# Fitting a nanobody to the helical face of a DUF4259 protein

How do you grip a surface whose side chains offer so little to hold? Our target is a DUF4259 domain-containing protein from a Myxococcales bacterium. The site consists of helices and a loop, rich in alanine and proline, with tryptophan and methionine among them and charged residues around the edges. A binder has to cover these nonpolar patches while accommodating their polar neighbors.

The target sequence: MGVWGSGNLDSDGALDAVAERSGELIERIWTALQTSTSWEADESEHDELFVDLEWLLAADAGGCLSVWNMPPLAALEPVLAMWLEGWSAYYDGLAGPEFKAERRGVIDATFQRLRELSQRRDEQRAE

The starting nanobody: QVQLVESGGGLVQPGGSLRLSCAASGFTISSAIMGWYRQAPGKQRELVARFFNEDFTFYADSVKGRFTISGDNAKNTVYLQMNSLKPEDTAVYYCNALSIKSSGDRKLEQYWGQGTQVTVSS

Structure prediction before any mutation:
Amino acid sequence: MGVWGSGNLDSDGALDAVAERSGELIERIWTALQTSTSWEADESEHDELFVDLEWLLAADAGGCLSVWNMPPLAALEPVLAMWLEGWSAYYDGLAGPEFKAERRGVIDATFQRLRELSQRRDEQRAE
Amino acid sequence: QVQLVESGGGLVQPGGSLRLSCAASGFTISSAIMGWYRQAPGKQRELVARFFNEDFTFYADSVKGRFTISGDNAKNTVYLQMNSLKPEDTAVYYCNALSIKSSGDRKLEQYWGQGTQVTVSS
Repeated sequence: MGVWGSGNLDSDGALDAVAERSGELIERIWTALQTSTSWEADESEHDELFVDLEWLLAADAGGCLSVWNMPPLAALEPVLAMWLEGWSAYYDGLAGPEFKAERRGVIDATFQRLRELSQRRDEQRAE
Repeated sequence: QVQLVESGGGLVQPGGSLRLSCAASGFTISSAIMGWYRQAPGKQRELVARFFNEDFTFYADSVKGRFTISGDNAKNTVYLQMNSLKPEDTAVYYCNALSIKSSGDRKLEQYWGQGTQVTVSS
């Protein structure tokens, strides 16, 4: 059993658990991005997706995320584009274009951070 | 011009197997995310499987362990091997391709085949 420090993540067992939990969260997000085929004018059916994305990004910021199981960036980009086309076609911005534009900006920033995780995945797998 | 042509559908008894093919032209399958969707009467179209390169696949929970997606770059063709078929698998199956231009506009390119019917019935 590999242990190399006193930190909570300084062991092979802890890193294995990080990898497993990272993979489960990533799979949930990836499934949601690909299977969102029913669109409503309000976007409440996507609340869980964005909560999961916040968890993913917080875990990364805290050093608790393995990107190994992220989709390749080349696979992620078309899926995000498809999701955004659906969102843009159906979301009515609470009857206002200014709020829709603000919400789009938040989504774009979130998806850019997700792309960065896939880019790191690609870089790690090329090593 | 991009074209996706499905084949291999048919009538099969529960527990049987079928292999669907999707022949692509107008682009190289290695440059796109290939996928299979299905639509049963009165239901929304649903994703069944996706394939990107030999290393990256995705399966809907309802088909995991029974269906396998694969590709043959030399024939520019994607396959869906469907085993242990159930009546619930009855649907029209559609081949799908997604890609994004490598240019900076990030425009989605999405293509669909015309579908092939799969019927699982005794």

We number each chain sequentially, without an antibody numbering scheme. Every structure and binding effect here is computed, and none is measured. Substitutions are always in the nanobody, and each mutant is built on, and compared with, the best design so far.

## F52W/I100V

We begin with F52 in CDR2, which lies against the target's P72, A74 and A75, and I100 in CDR3, which meets its E77 and P78.

Predicted affinity rises, and we keep both substitutions. W52 covers A74 and A75, V100 retains the isoleucine's partners, and the binder's R106 now reaches the target's R115. A broad indole may suit the low alanine surface, though we cannot separate its contribution from the valine's.

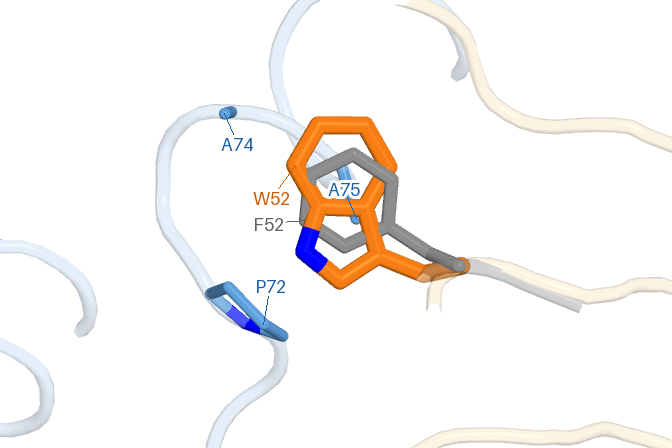
F52W beside P72, A74 and A75, with the old side chain gray, the new one orange and target residues blue. Only one of the repeated predictions is pictured each time, with dashes for its possible hydrogen bonds; the description keeps to bonds found in a majority of the models.

## I33Y/R50S/F56Y

I33 in CDR1 touches the target's A75. In CDR2, R50 hydrogen-bonds to Q34, while F56 rests against W30, P71, P72 and A75.

This mutant scores far below the best design so far. It yields no reliable bound arrangement, so we have no new contacts to read. Shortening the arginine and adding hydroxyls beside nonpolar surface could each be costly.

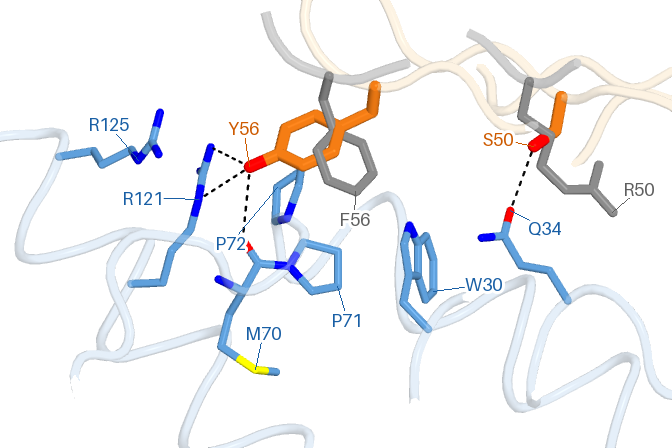
F56Y and R50S near target residues W30, Q34, P71 and P72.

## I33L/K101T/S102P

Again we change I33, the neighbor of the target's A75, now along with K101 and S102, CDR3 residues that make no lasting contact.

The mutant is expected to be a stronger binder, and all three substitutions carry forward. L33 reaches W30 as well as A75. The binder's F58 also gains W30 and L98 gains P78, while F56 loses A75. Leucine's branching may fit better, or proline may stiffen CDR3, although T101 and P102 stay off the target.

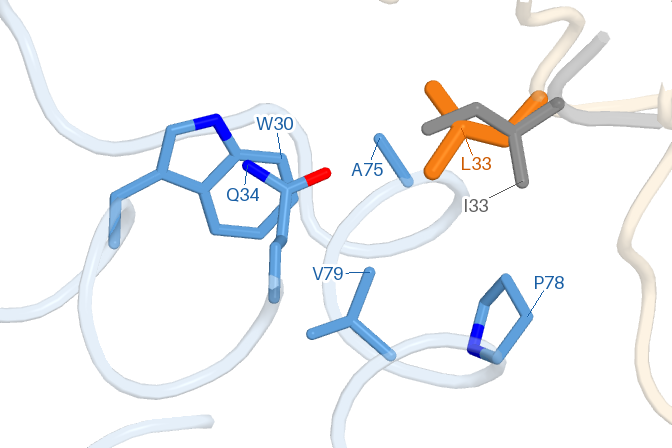
I33L among target residues W30, Q34, A75, P78 and V79.

## A32Y/N53D/E109L

Next come A32 in CDR1, N53 in CDR2 and E109 in CDR3, none of which steadily touches the target.

The combination scores above its parent and becomes the best design so far. The new residues make no steady contact either, so the interface does not explain the gain. An effect on loop shape is one possibility.

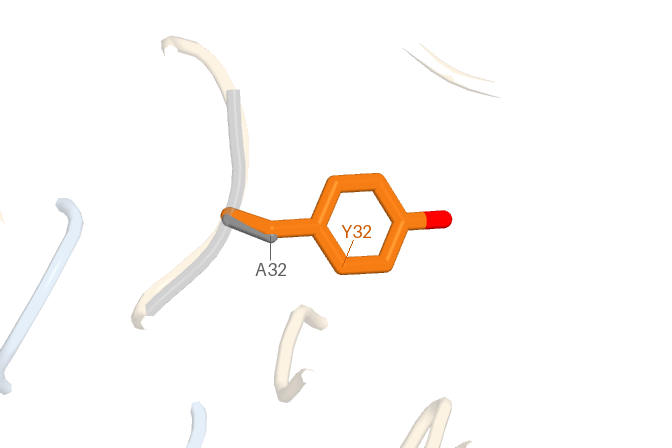
A32Y, with no target residue close enough to be drawn.

## F56Y/R106Y/L108F

F56 sits against the target's W30, P71 and P72. In CDR3, R106 forms a salt bridge with E77 and lies against the like-charged R115, while L108 spans P78, A81, M82 and E85.

Predicted affinity falls sharply, and we discard the mutant. Y56 adds a hydrogen bond to W30, but Y106 only grazes the target, F108 misses P78, and L33 loses W30. The lost salt bridge and altered packing plausibly outweigh the new bond.

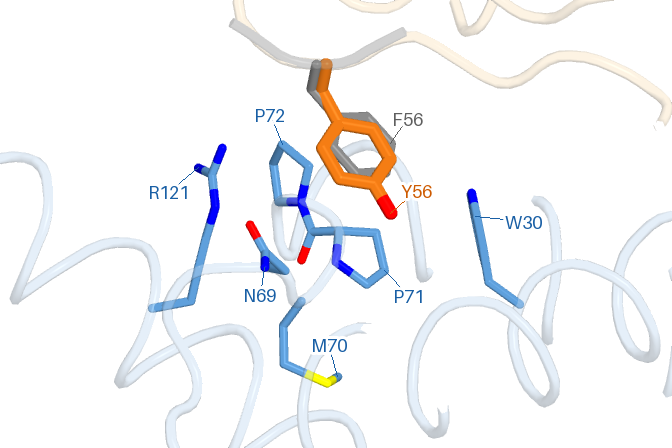
F56Y beside the target's W30 and its loop from N69 to P72.

## F58I/L98T/R106K

F58 in CDR2 covers the target's W30 and T31, L98 in CDR3 covers P78 and M82, and R106 pairs with E77 next to R115.

We get what is expected to be a weaker binder. K106 preserves the salt bridge, but I58 meets only Q34 and T98 only M82. L33 trades W30 and A75 for P78, and the framework's L47 leaves Q34. The smaller side chains at 58 and 98 probably cover the helices less well.

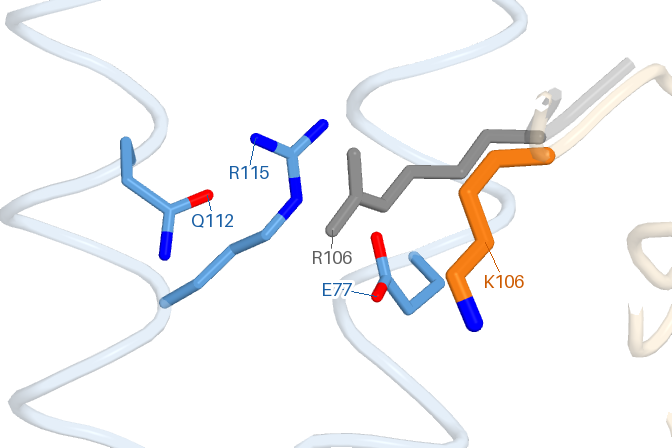
R106K near target residues E77, Q112 and R115.

## W52I/D55L/L98I

W52 lies over the target's P72, A74 and A75. Its CDR2 neighbor D55 brushes R125, and L98 touches P78 and M82.

The mutant scores below the best design so far. I52 loses P72, and L55 finds no steady partner. I98 adds V79, but L33 loses W30 and the binder's D61 approaches the like-charged E27. Being hydrophobic is apparently not enough here, and shape seems to matter too.

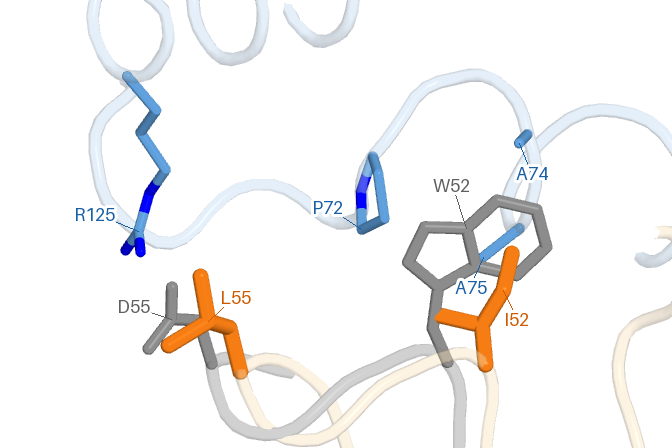
W52I and D55L with target residues P72, A74, A75 and R125.

## W52N/S99T/L108R

We return to W52, on the target's proline and alanine patch, and L108, on the helix from P78 to E85. With them goes S99 in CDR3, which just skims P78.

Predicted affinity falls a long way, and the model cannot place the nanobody with confidence. Arginine might in principle pair with E85, but putting polar groups on two largely nonpolar patches likely costs too much.

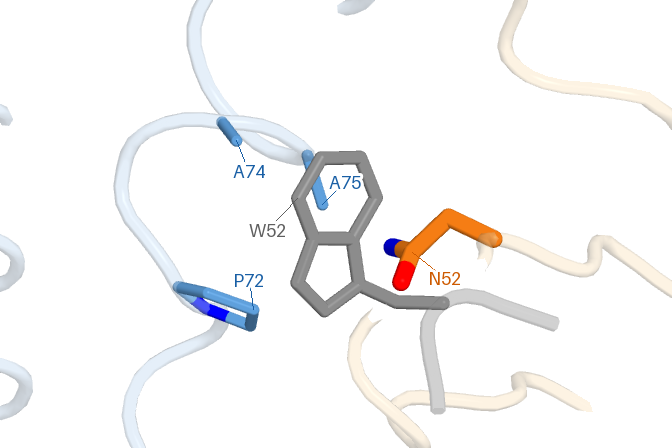
W52N beside the target's P72, A74 and A75.

## S31D/K107T

S31 in CDR1 and K107 in CDR3 both lack a persistent partner on the target.

Predicted affinity is essentially unchanged, and we stay with the parent. D31 and T107 remain out of contact too, which may be why the shift toward negative charge matters so little.

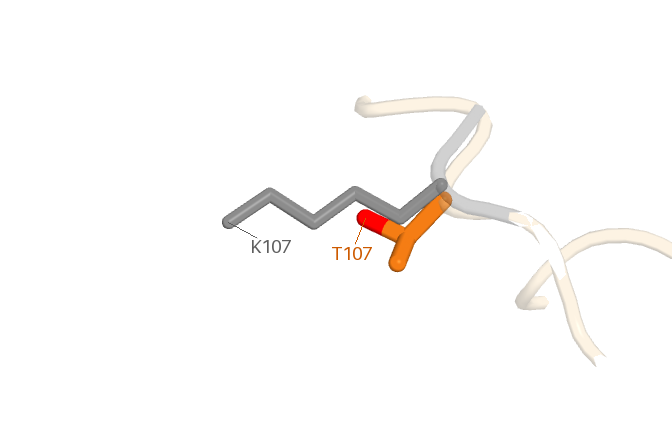
K107T, with no target residue near enough to show.

## F56W/F58G/L108F

F56 and F58 share the target's W30, with the first also touching P71 and P72 and the second T31. L108 lies along P78, A81, M82 and E85.

This is expected to be a much weaker binder. W56 leaves W30 for the loop from N69 to P72, and G58 touches nothing steadily. F108 keeps the leucine's partners, while L33 loses A75 and R106 loses R115. Uncovering W30 is a likely part of the cost.

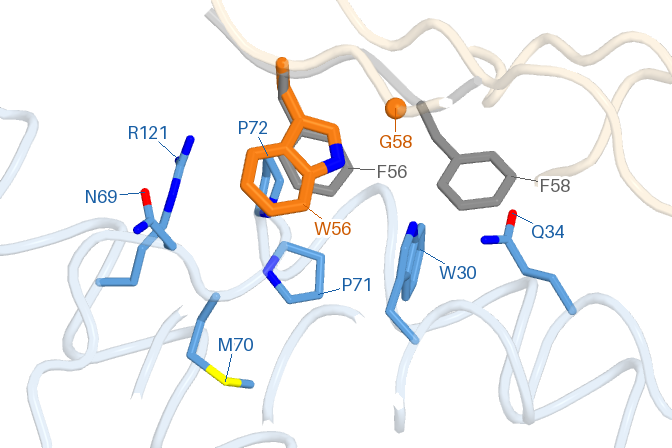
F56W and F58G near the target's W30, Q34 and loop from N69 to P72.

## F56L/L98R/R106K

Here we alter F56, beside the target's W30, P71 and P72; L98, beside P78 and M82; and R106, the partner of E77.

The mutant scores far below its parent. The nanobody shifts: L56 loses P72, R98 retains only M82, and K106 touches E77 without a salt bridge. L33 and L47 lose their partners too. A long, charged residue at the nonpolar position 98 may drive the displacement, though it is not tested alone.

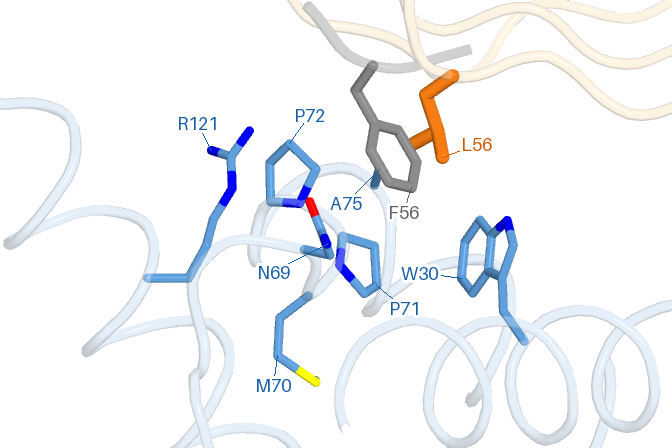
F56L beside target residues W30, P71, P72 and A75.

## F58Y/S99G

F58 rests on the target's W30 and T31, and S99 makes only glancing contact with P78.

The two designs score about level, so neither substitution is kept. Y58 preserves the ring's contacts and hydrogen-bonds to T31, while G99 still skims P78. L47 gains T35 and L33 loses A75. The new bond may simply repay the cost of taking the hydroxyl out of water.

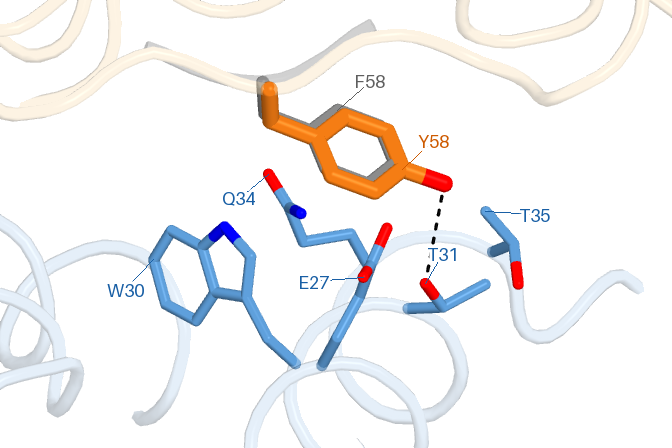
F58Y among target residues E27, W30, T31, Q34 and T35.

## F56H/L108S

F56 covers the target's W30, P71 and P72, while L108 covers P78, A81, M82 and E85.

Predicted affinity falls steeply. H56 hydrogen-bonds to R121 but keeps only P72 of the old partners, and S108 loses contact. The nanobody moves, taking W52 off P72 and A75 and L33 off W30. The new bond and scattered new contacts seem a poor exchange for two hydrophobic anchors.

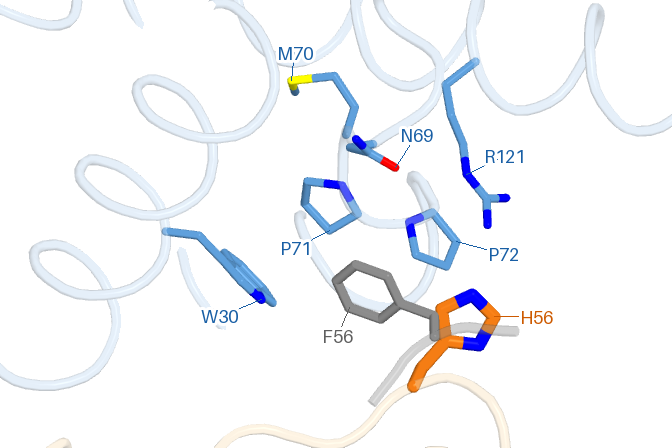
F56H near the target's W30, P71, P72 and R121.

## F58D/L98V/S99G

We take F58 from the target's W30 and T31, L98 from P78 and M82, and S99 from the fringe of P78.

The result is expected to be a weaker binder. D58 touches and hydrogen-bonds to W30, but it loses T31 and puts a negative charge near E27. V98 and G99 retain their predecessors' partners, while L33 loses A75. Since S99G appeared in a neutral mutant, the aspartate and the shorter valine are the likelier causes.

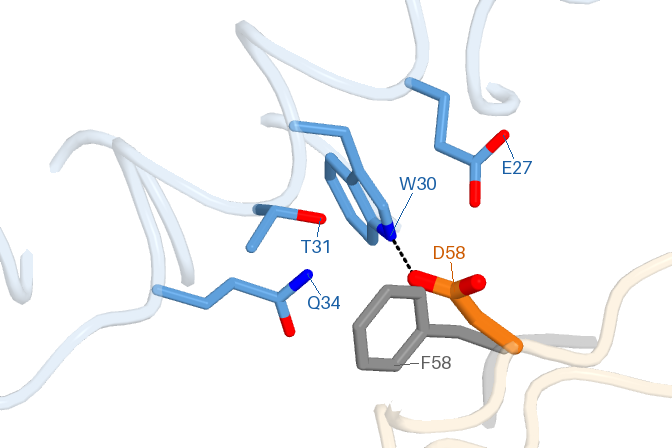
F58D beside target residues E27, W30, T31 and Q34.

## W52Y/F56Y/V100I

W52 meets the target's P72, A74 and A75, F56 meets W30, P71 and P72, and V100 meets E77 and P78.

This mutant scores below the best design so far. All three positions keep their partners, and Y56 adds M70 and a hydrogen bond to W30. Yet L33 and F58 both leave W30, picking up P78 and Q34 respectively. As with F56Y/R106Y/L108F, the hydroxyl at 56 may disturb the packing around that tryptophan.

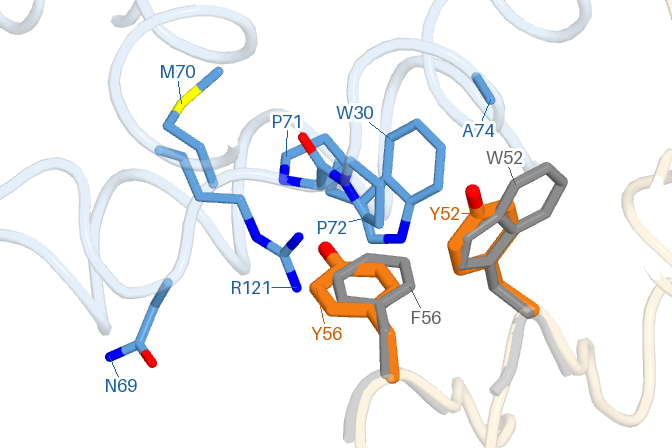
F56Y and W52Y near the target's W30, M70, P71, P72 and A74.

## F58Y/V100I

F58 lies against the target's W30 and T31, and V100 against E77 and P78.

Predicted affinity holds about steady, and we keep the parent. Y58 again hydrogen-bonds to T31, and I100 has the valine's partners. L47 gains T35, while D61 nears the like-charged E27. Isoleucine thus appears acceptable at 100, hinting that W52 supplied the gain in our first mutant.

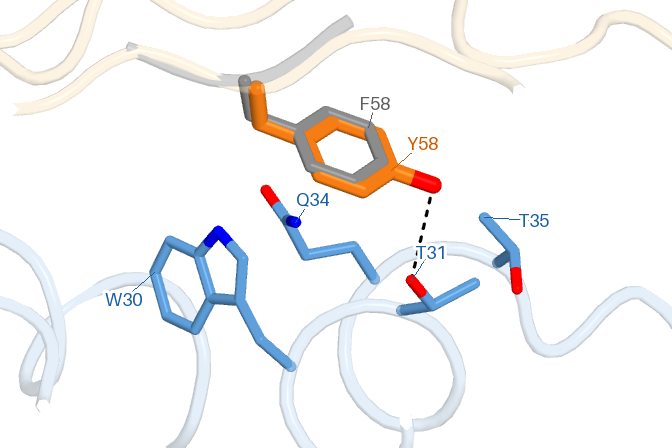
F58Y with target residues W30, T31, Q34 and T35.

## What this target wants

The best design overall carries A32Y/I33L/F52W/N53D/I100V/K101T/S102P/E109L. It scores far above the starting nanobody, and its interface is predicted with confidence.

Its sequence: QVQLVESGGGLVQPGGSLRLSCAASGFTISSYLMGWYRQAPGKQRELVARFWDEDFTFYADSVKGRFTISGDNAKNTVYLQMNSLKPEDTAVYYCNALSVTPSGDRKLLQYWGQGTQVTVSS

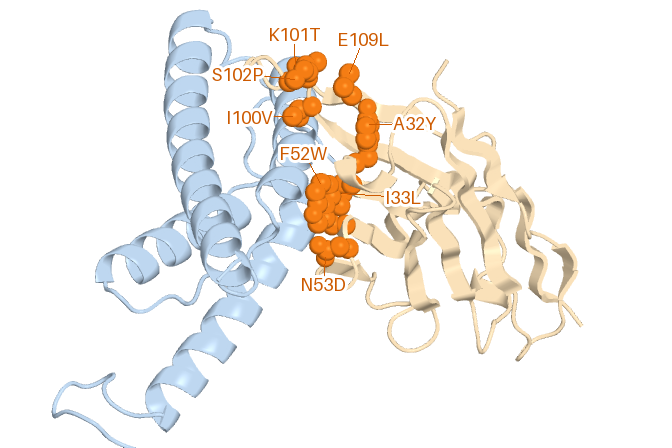
The final complex, with the target pale blue, the binder pale orange and side chains that differ from the start shown as orange spheres.

Because substitutions come in groups, our lessons about single positions are inferences. The predictions favor an aromatic CDR2: tryptophan at 52 over the target's P72, A74 and A75, phenylalanine at 56 against W30, P71 and P72, and phenylalanine or tyrosine at 58 over W30 and T31. Leucine at 33 completes the cover around W30.

In CDR3 they favor aliphatic side chains along the helix bearing P78 and M82, with leucine at 98 and 108 and valine or isoleucine at 100. The favored designs also retain the binder's polar links: R50 to the target's Q34, K64 to E27, and R106 to E77.

The predictions argue against small or charged residues at the hydrophobic anchors, and against acid near E27. Every mutant that replaces F56, L98 or L108 scores lower, even when it gains a hydrogen bond. In these models, the target rewards a binder that keeps its nonpolar patches closely covered.